# A minibinder against a bacterial DUF6265 domain-containing protein

A tryptophan on a surface loop is the most distinctive residue of the binding site on this bacterial DUF6265 domain-containing protein. It lies among strands and loops that mix aromatic and aliphatic side chains with many acidic ones. All structures and outcomes reported here were computed, and no affinity was measured.

Target sequence: MKILIYFLLSATCLLNAQNTISYKEGMKSPDATLNNIEWLTGHWKGEAFGGIAEEIWSPPLGGVMMFSFRLVADDAISFYEFGHIRETEDTLILQLKHFNGDLSGWEEKDETIDFKLVKLEENRLYFNDFTIERISDKEINMYVEIGEEDGSSNEVKFNYHRQ

Starting 89-residue minibinder: DAAERALREMRATLRYFISRLRRRDDGNPPKERRLRKLDEIATEEDLTREEFLDKFEEMLEEGEGFTDPMQEFLRREFERFRRVLEEEQ

A model of the two together, with the target as the first chain:
Amino acid sequence: MKILIYFLLSATCLLNAQNTISYKEGMKSPDATLNNIEWLTGHWKGEAFGGIAEEIWSPPLGGVMMFSFRLVADDAISFYEFGHIRETEDTLILQLKHFNGDLSGWEEKDETIDFKLVKLEENRLYFNDFTIERISDKEINMYVEIGEEDGSSNEVKFNYHRQ
Amino acid sequence: DAAERALREMRATLRYFISRLRRRDDGNPPKERRLRKLDEIATEEDLTREEFLDKFEEMLEEGEGFTDPMQEFLRREFERFRRVLEEEQ
Repeated sequence: MKILIYFLLSATCLLNAQNTISYKEGMKSPDATLNNIEWLTGHWKGEAFGGIAEEIWSPPLGGVMMFSFRLVADDAISFYEFGHIRETEDTLILQLKHFNGDLSGWEEKDETIDFKLVKLEENRLYFNDFTIERISDKEINMYVEIGEEDGSSNEVKFNYHRQ
Repeated sequence: DAAERALREMRATLRYFISRLRRRDDGNPPKERRLRKLDEIATEEDLTREEFLDKFEEMLEEGEGFTDPMQEFLRREFERFRRVLEEEQ
């Protein structure tokens, strides 16, 4: 009896490792500006999926922070992401498209993949199922929700270091 | 146990691609069906390496729902996965 209680408490502690938040019906994106996330500007590199992940974020200009992403596997480009975080209606939205190494696109001409802002904290930027975390001036994490499991969340973590 | 690690990483990679490709209200049933097959492959715990590769190949053969560049990307990933898993045998 007492042993079972301790196991239940241990299980709940493990579930507290969730880093992403879903944008749910009835939510409203909080007020935010790009000035709140200027720390994301820079050249970041880390390991992912057995390869090298690299991201470059522009400083704010024109109401936008642009970004590029590449995954390098087997000494070749696996794919790119290009997009931006932009200011819209007193909040932020993340939008992107995917490309092969020859710049042929996965999405149709006018199609984007969009992520609404869920929450903004001093060192954490929560888009729908995608969180960017400031660890220091030289280190950030990115967390991507990758699917459902009963009773738990699965996330991919990108640990990036400034170049 | 490098082969087991490789398969686990490939499943995480597939789930990542699914999360990037899925749209809420896409109106594209062939695309959603293929994404659902990928999700089954990525979450089914009892698959052998051979079963994983066979199911992935079956999904690639359907031919609808993805743009040509997206299909080409997935075909390259399948071939990369196959090479890694065969080398770890």

In the starting model, the binder's helix 4 and the loop before it gathered around that tryptophan, target Trp106. On helix 1, binder Tyr16 lay against target Phe49, Val144, Ile146, Val156 and Phe158. Each trial was made from, and compared with, the best design so far, called the current lead.

## The aromatic patch: Phe49, Phe79 and Trp106

Trial 1, T13S, left predicted binding essentially unchanged. On helix 1, serine touched target Phe49 as threonine had, suggesting that the threonine methyl group added little. The starting design remained the current lead.

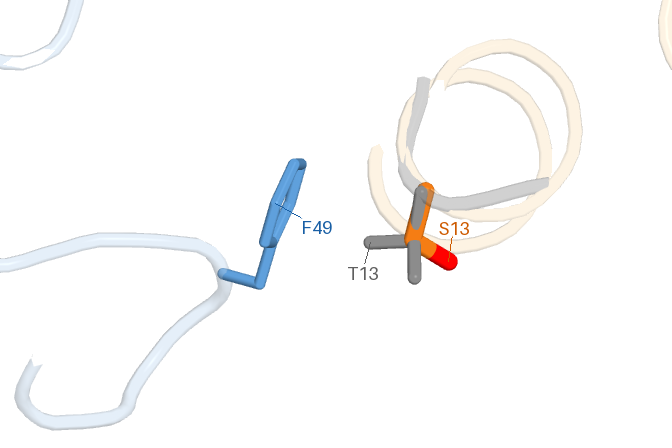
T13S beside target Phe49, with the old side chain gray, the new one orange and target residues blue. Each close-up shows one of several predicted models, with close polar atoms joined by dashes; the text goes by what most predictions agree on, which may be fewer bonds.

In trial 2, F73V produced a predicted loss. Binder Phe73, on helix 4, had spanned target Phe79 and Trp106, whereas the shorter valine reached only Trp106. Contacts shifted elsewhere too, and binder Lys31 lost its salt bridge to target Glu111. The substitution was dropped.

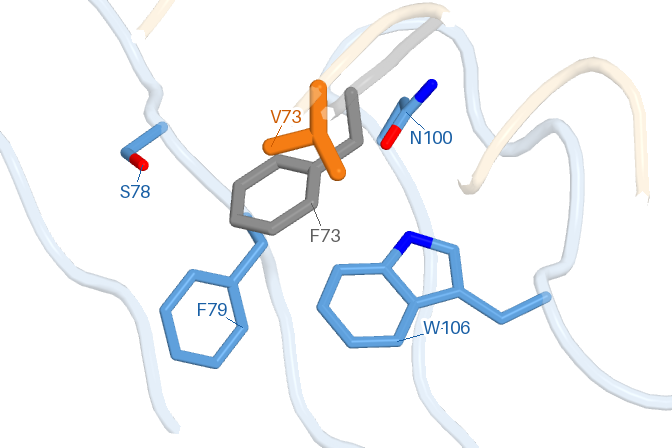
F73V with target Ser78, Phe79, Asn100 and Trp106.

Trial 3 tested F73G, and predicted binding held level. Glycine only grazed target Asn100 and Trp106, while binder Leu21 gained contact with target His98 and binder Arg80 with target Phe49 and Ala73. These may have compensated, but lost bulk alone could not explain why valine fared worse than glycine. Phe73 was retained.

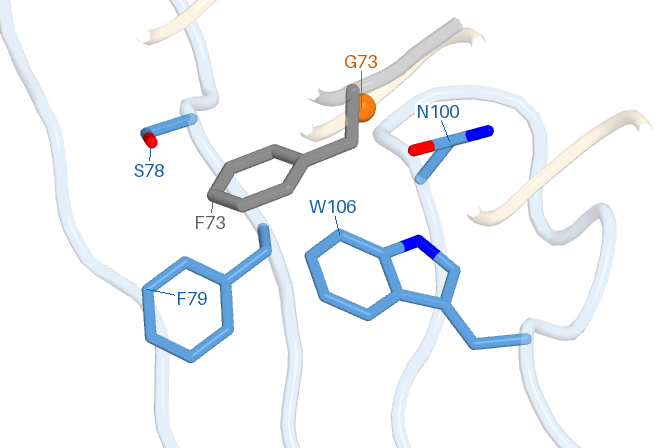
F73G with target Ser78, Phe79, Asn100 and Trp106.

F17T, in trial 4, made no appreciable predicted difference. This helix 1 position traded contact with target Phe79 for Trp106. Binder Tyr16 took up Phe79, and binder Glu9 and Ala12 met target Phe49, possibly offsetting the missing ring. The current lead stood.

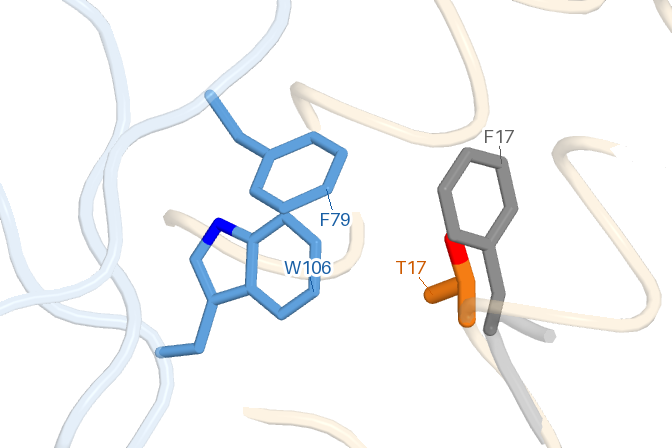
F17T with target Phe79 and Trp106.

Trial 5 combined T13K/I18V and gave a large predicted gain. Binder Lys13 still lay against target Phe49, as the hydrocarbon stretch of a lysine can, while position 18, also on helix 1, had no stable target contact before or after. Binder Glu9 and Ala12 joined in at Phe49, and Tyr16 replaced Phe17 against target Phe79. Similar shifts had accompanied F17T without benefit, so they did not fully explain the result. Neither substitution could be credited alone, and both were carried forward in the new current lead.

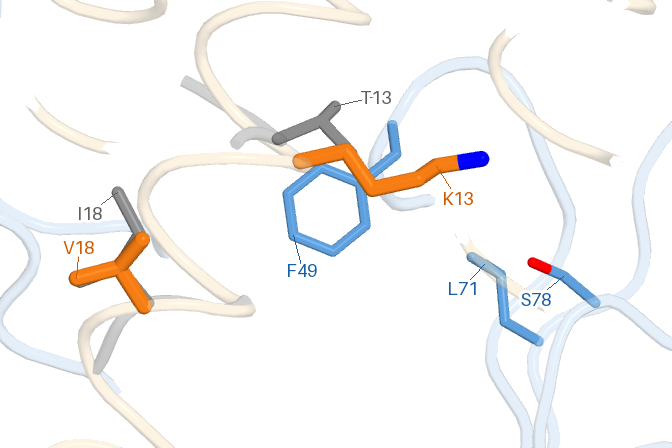
T13K/I18V with target Phe49, Leu71 and Ser78.

## Helix 4 and the loops around Trp106

With R76K in trial 6, predicted binding stayed about the same. Binder Arg76 had hydrogen-bonded to the backbone of target Ser78, and lysine made no lasting contact. That bond appeared dispensable, and the substitution was not kept.

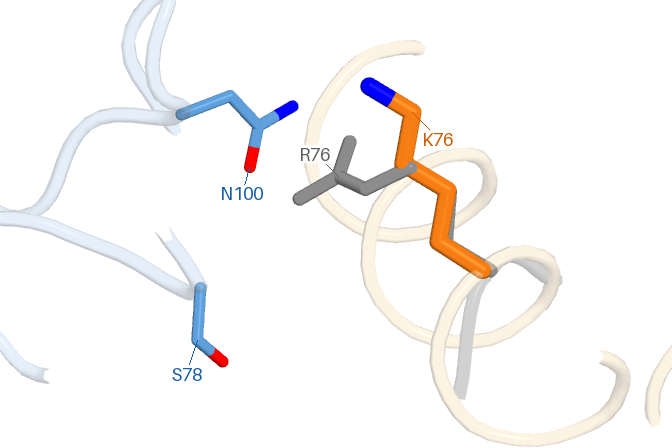
R76K with target Ser78 and Asn100.

Trial 7, M70G, weakened predicted binding. Binder Met70 had rested against target Trp106, which glycine scarcely reached, and helix 1 lost contacts with target Phe49, Phe79 and Ile146 despite gains elsewhere. Methionine's flexible nonpolar chain suits an indole ring, and glycine may also have loosened helix 4. Met70 stayed.

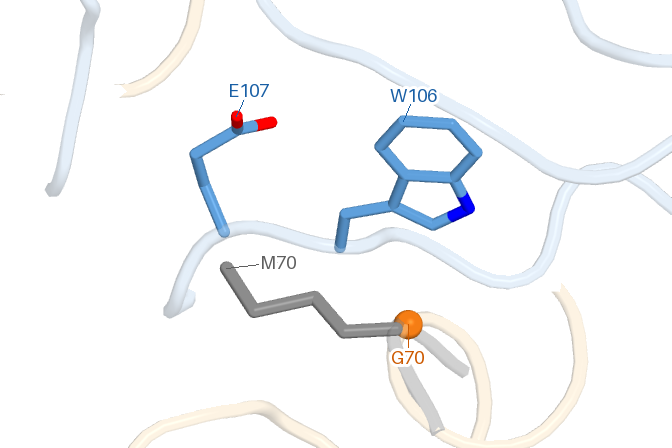
M70G with target Trp106 and Glu107.

Trial 8 paired R24N/T67L, for a predicted loss. Both positions lay in binder loops. Asn24 hydrogen-bonded to target Glu111 and touched Ile113, where arginine had made no stable contact. Leu67 spread over target Trp106, Glu107 and Glu108 but lacked threonine's hydrogen bond to the Trp106 backbone. Placing a nonpolar group beside acids at the expense of that bond may have been costly, although the two effects were not separated. Both were discarded.

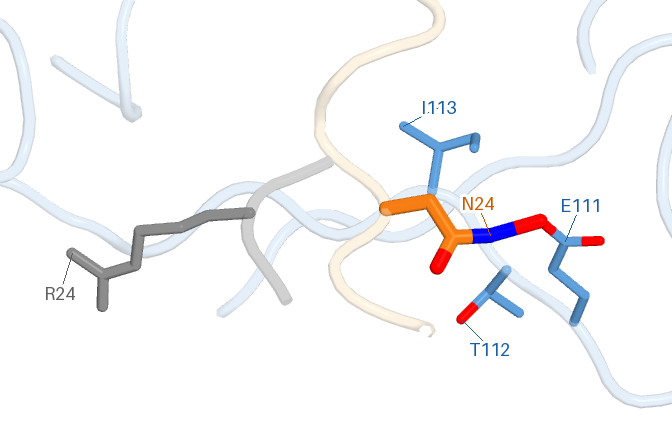
R24N with target Glu111, Thr112 and Ile113, the old binder laid onto the new pose.

## The margins of helix 1 and the Ser78 contact

For R23Y/E77D, trial 9, predicted binding was much weaker. On helix 1, Tyr23 reached target Phe115 and Asn128, whereas arginine had lacked a steady partner in the current lead. On helix 4, the shorter Asp77 lost the hydrogen bond from Glu77 to target Ser78. Binder Arg20 also left target His98 and Phe115. Either substitution could have been responsible, and neither was kept.

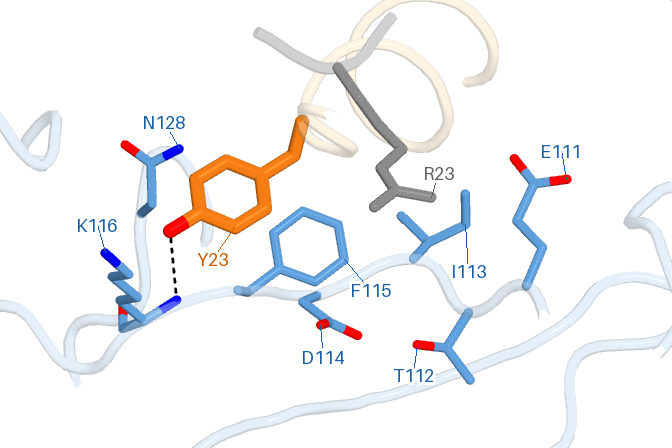
R23Y with the target's Glu111 to Lys116 stretch and Asn128.

Trial 10, E9Q/R23Q, was neutral in predicted binding. On helix 1, Gln9 kept glutamate's contact with target Phe49 but not Gly50. Gln23 gained a hydrogen bond to the backbone of target Thr112 and touched Ile113, while binder Ser19 left target Ile146. The exchanges brought no net benefit, and the current lead was unchanged.

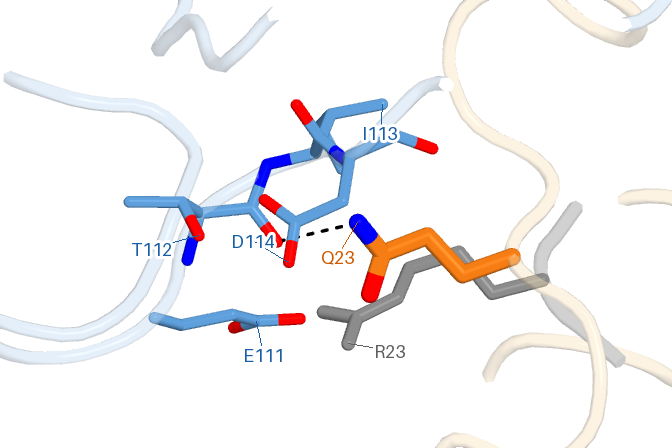
R23Q with target Glu111, Thr112, Ile113 and Asp114.

E9Q alone, in trial 11, also had no clear predicted effect. Contact with target Phe49 again survived while that with Gly50 lapsed, implying that the charge at binder position 9 mattered little. Glu9 was retained.

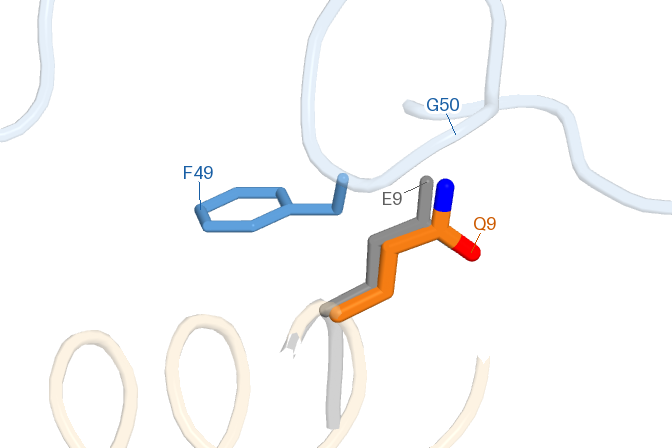
E9Q with target Phe49 and Gly50.

Trial 12 introduced R15K, with little predicted change. On helix 1, lysine preserved arginine's packing against target Ile146 and replaced a hydrogen bond to its backbone with a salt bridge to target Glu148. Either long, basic side chain seemed to suit this acidic loop, and Arg15 stayed.

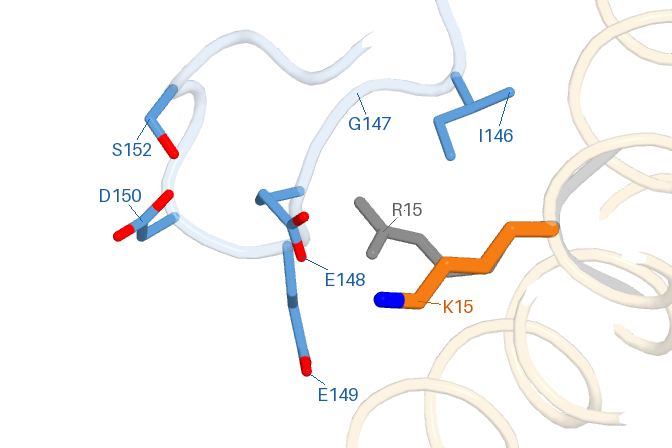
R15K with the target's Ile146 to Asp150 stretch and Ser152.

## Contacts at Glu81, Asn100, Asp74 and Ser78

In trial 13, R20V/P69Y led to weaker predicted binding. On helix 1, Arg20 had formed a salt bridge with target Glu81 and packed against His98 and Phe115; valine kept only His98. On helix 4, Tyr69 preserved proline's backbone hydrogen bond to target Asn100 and its contacts with Ser104 and Gly105, but lost Trp106. Reduced packing at either position could have contributed, and the pair was rejected.

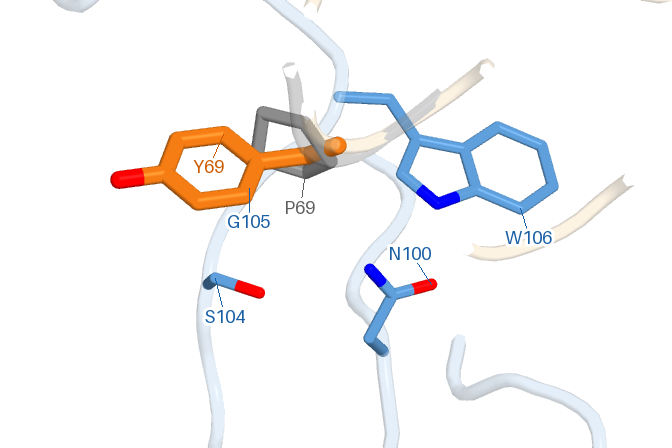
P69Y with target Asn100, Ser104, Gly105 and Trp106.

Trial 14, E45R/R80E, caused a large predicted loss. The variant could not be placed on the target with confidence, so its contacts were unknown. Binder Glu45, in a loop, had made no stable target contact, whereas Arg80 on helix 4 had formed a salt bridge with target Asp74. Reversing that charge plausibly introduced repulsion, though a role for E45R was not excluded. Neither was carried forward.

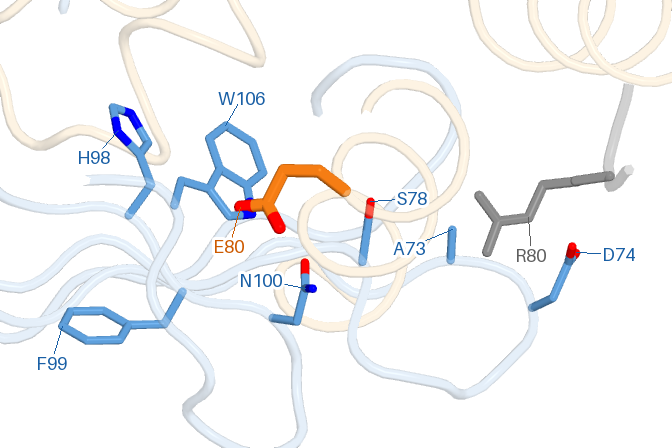
R80E laid onto the earlier design's pose, with target residues including Ala73, Asp74 and Ser78.

E77L, in trial 15, sharply weakened predicted binding. Leucine could not reproduce the hydrogen bond from binder Glu77 to target Ser78 and found no stable contact of its own. Binder Glu9 and Ala12 also left target Phe49, and Tyr16 left Phe79. Together with the aspartate variant, this suggested that position 77 needed both reach and a polar tip, perhaps to hold helix 1 in place indirectly. Glu77 stayed.

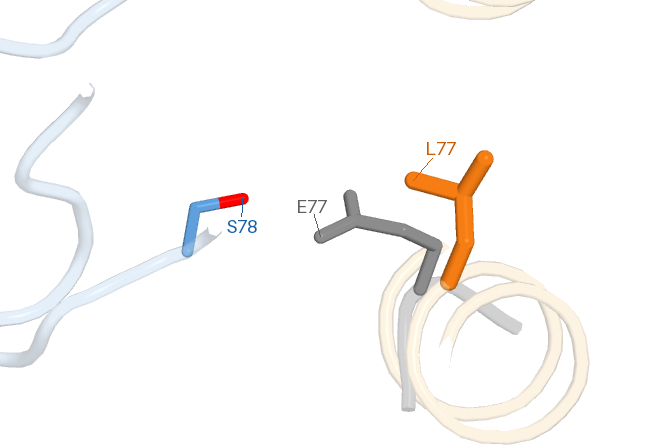
E77L with target Ser78.

## The His98 and Phe115 surface and the acidic loop

Trial 16 joined R20Y/F73M and returned a predicted loss. Binder Tyr20 gave up the salt bridge but packed broadly against target Glu81, Leu96, His98, Phe115 and Val144. Binder Met73 kept target Trp106 and lost Phe79, and Pro69 also left Trp106. The wider packing at position 20 did not make the pair favorable, but the cause was not isolated. Both were dropped.

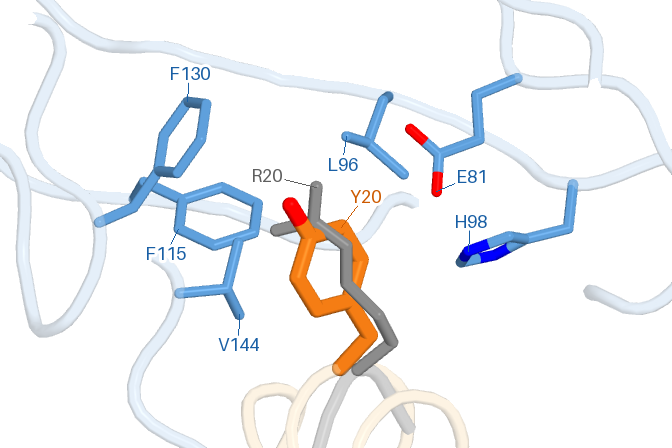
R20Y with target Glu81, Leu96, His98, Phe115, Phe130 and Val144.

Trial 17, R20M, strengthened predicted binding. Methionine kept arginine's contacts with target His98 and Phe115 while giving up the salt bridge to Glu81, and binder Thr67 stopped packing against target Trp106. A flexible, uncharged chain may have fitted this largely nonpolar surface without the cost of stripping water from a charge. Valine and tyrosine might have been too short and too rigid, respectively, but each had been tested only with a second substitution. This variant became the current lead.

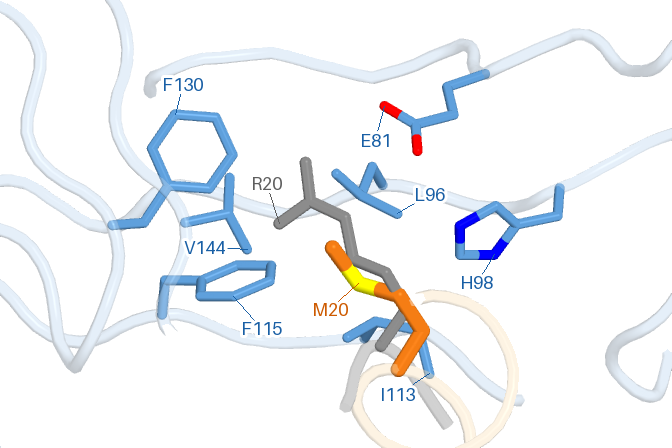
R20M with target residues including Glu81, His98 and Phe115.

In trial 18, D39Y left predicted binding much as it was. On helix 2, tyrosine removed the like-charge approach of binder Asp39 to target Glu149 and hydrogen-bonded to the backbone of Glu148. Water may have screened the original repulsion, leaving little to gain. The substitution was not kept.

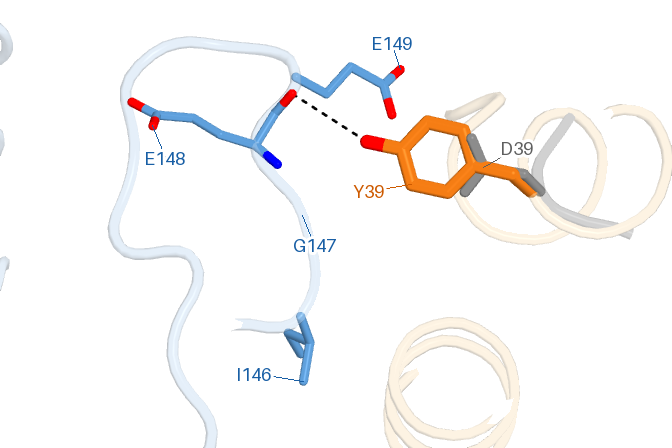
D39Y with target Ile146, Gly147, Glu148 and Glu149.

## What the predictions favored

The best design overall carried T13K/I18V/R20M. Its modelled interface was confident, and its predicted binding was much stronger than that of the starting design.

Final sequence: DAAERALREMRAKLRYFVSMLRRRDDGNPPKERRLRKLDEIATEEDLTREEFLDKFEEMLEEGEGFTDPMQEFLRREFERFRRVLEEEQ

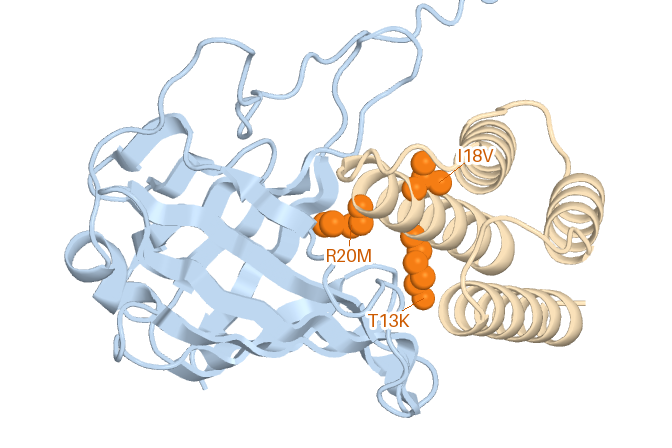
The final complex, with the target pale blue, the binder pale orange and side chains that differ from the start as orange spheres.

On helix 1, the predictions favored Lys13 at target Phe49 in combination with Val18, and a flexible, nonpolar Met20 against target His98 and Phe115 over a salt bridge to Glu81. Binder Tyr16 sat centrally among the target's nonpolar residues and hydrogen-bonded to Glu81 in the final model, though it was never varied.

On helix 4, the clearest preferences were for a long, polar Glu77 reaching target Ser78 and a nonpolar Met70 against target Trp106. Paired substitutions gave less direct support for a basic Arg80 at target Asp74, and for Thr67 and Pro69 along the Trp106 loop. Position 73 followed no simple size rule, while positions 9, 15, 17, 39 and 76 tolerated the replacements tried.

The predictions argued against leucine at 77, glycine at 70, valine at 73 and, more tentatively, an acid facing target Asp74. They also gave no reason to pursue extra contacts for their own sake, since new ones at positions 23, 24 and 39 came with no predicted gain.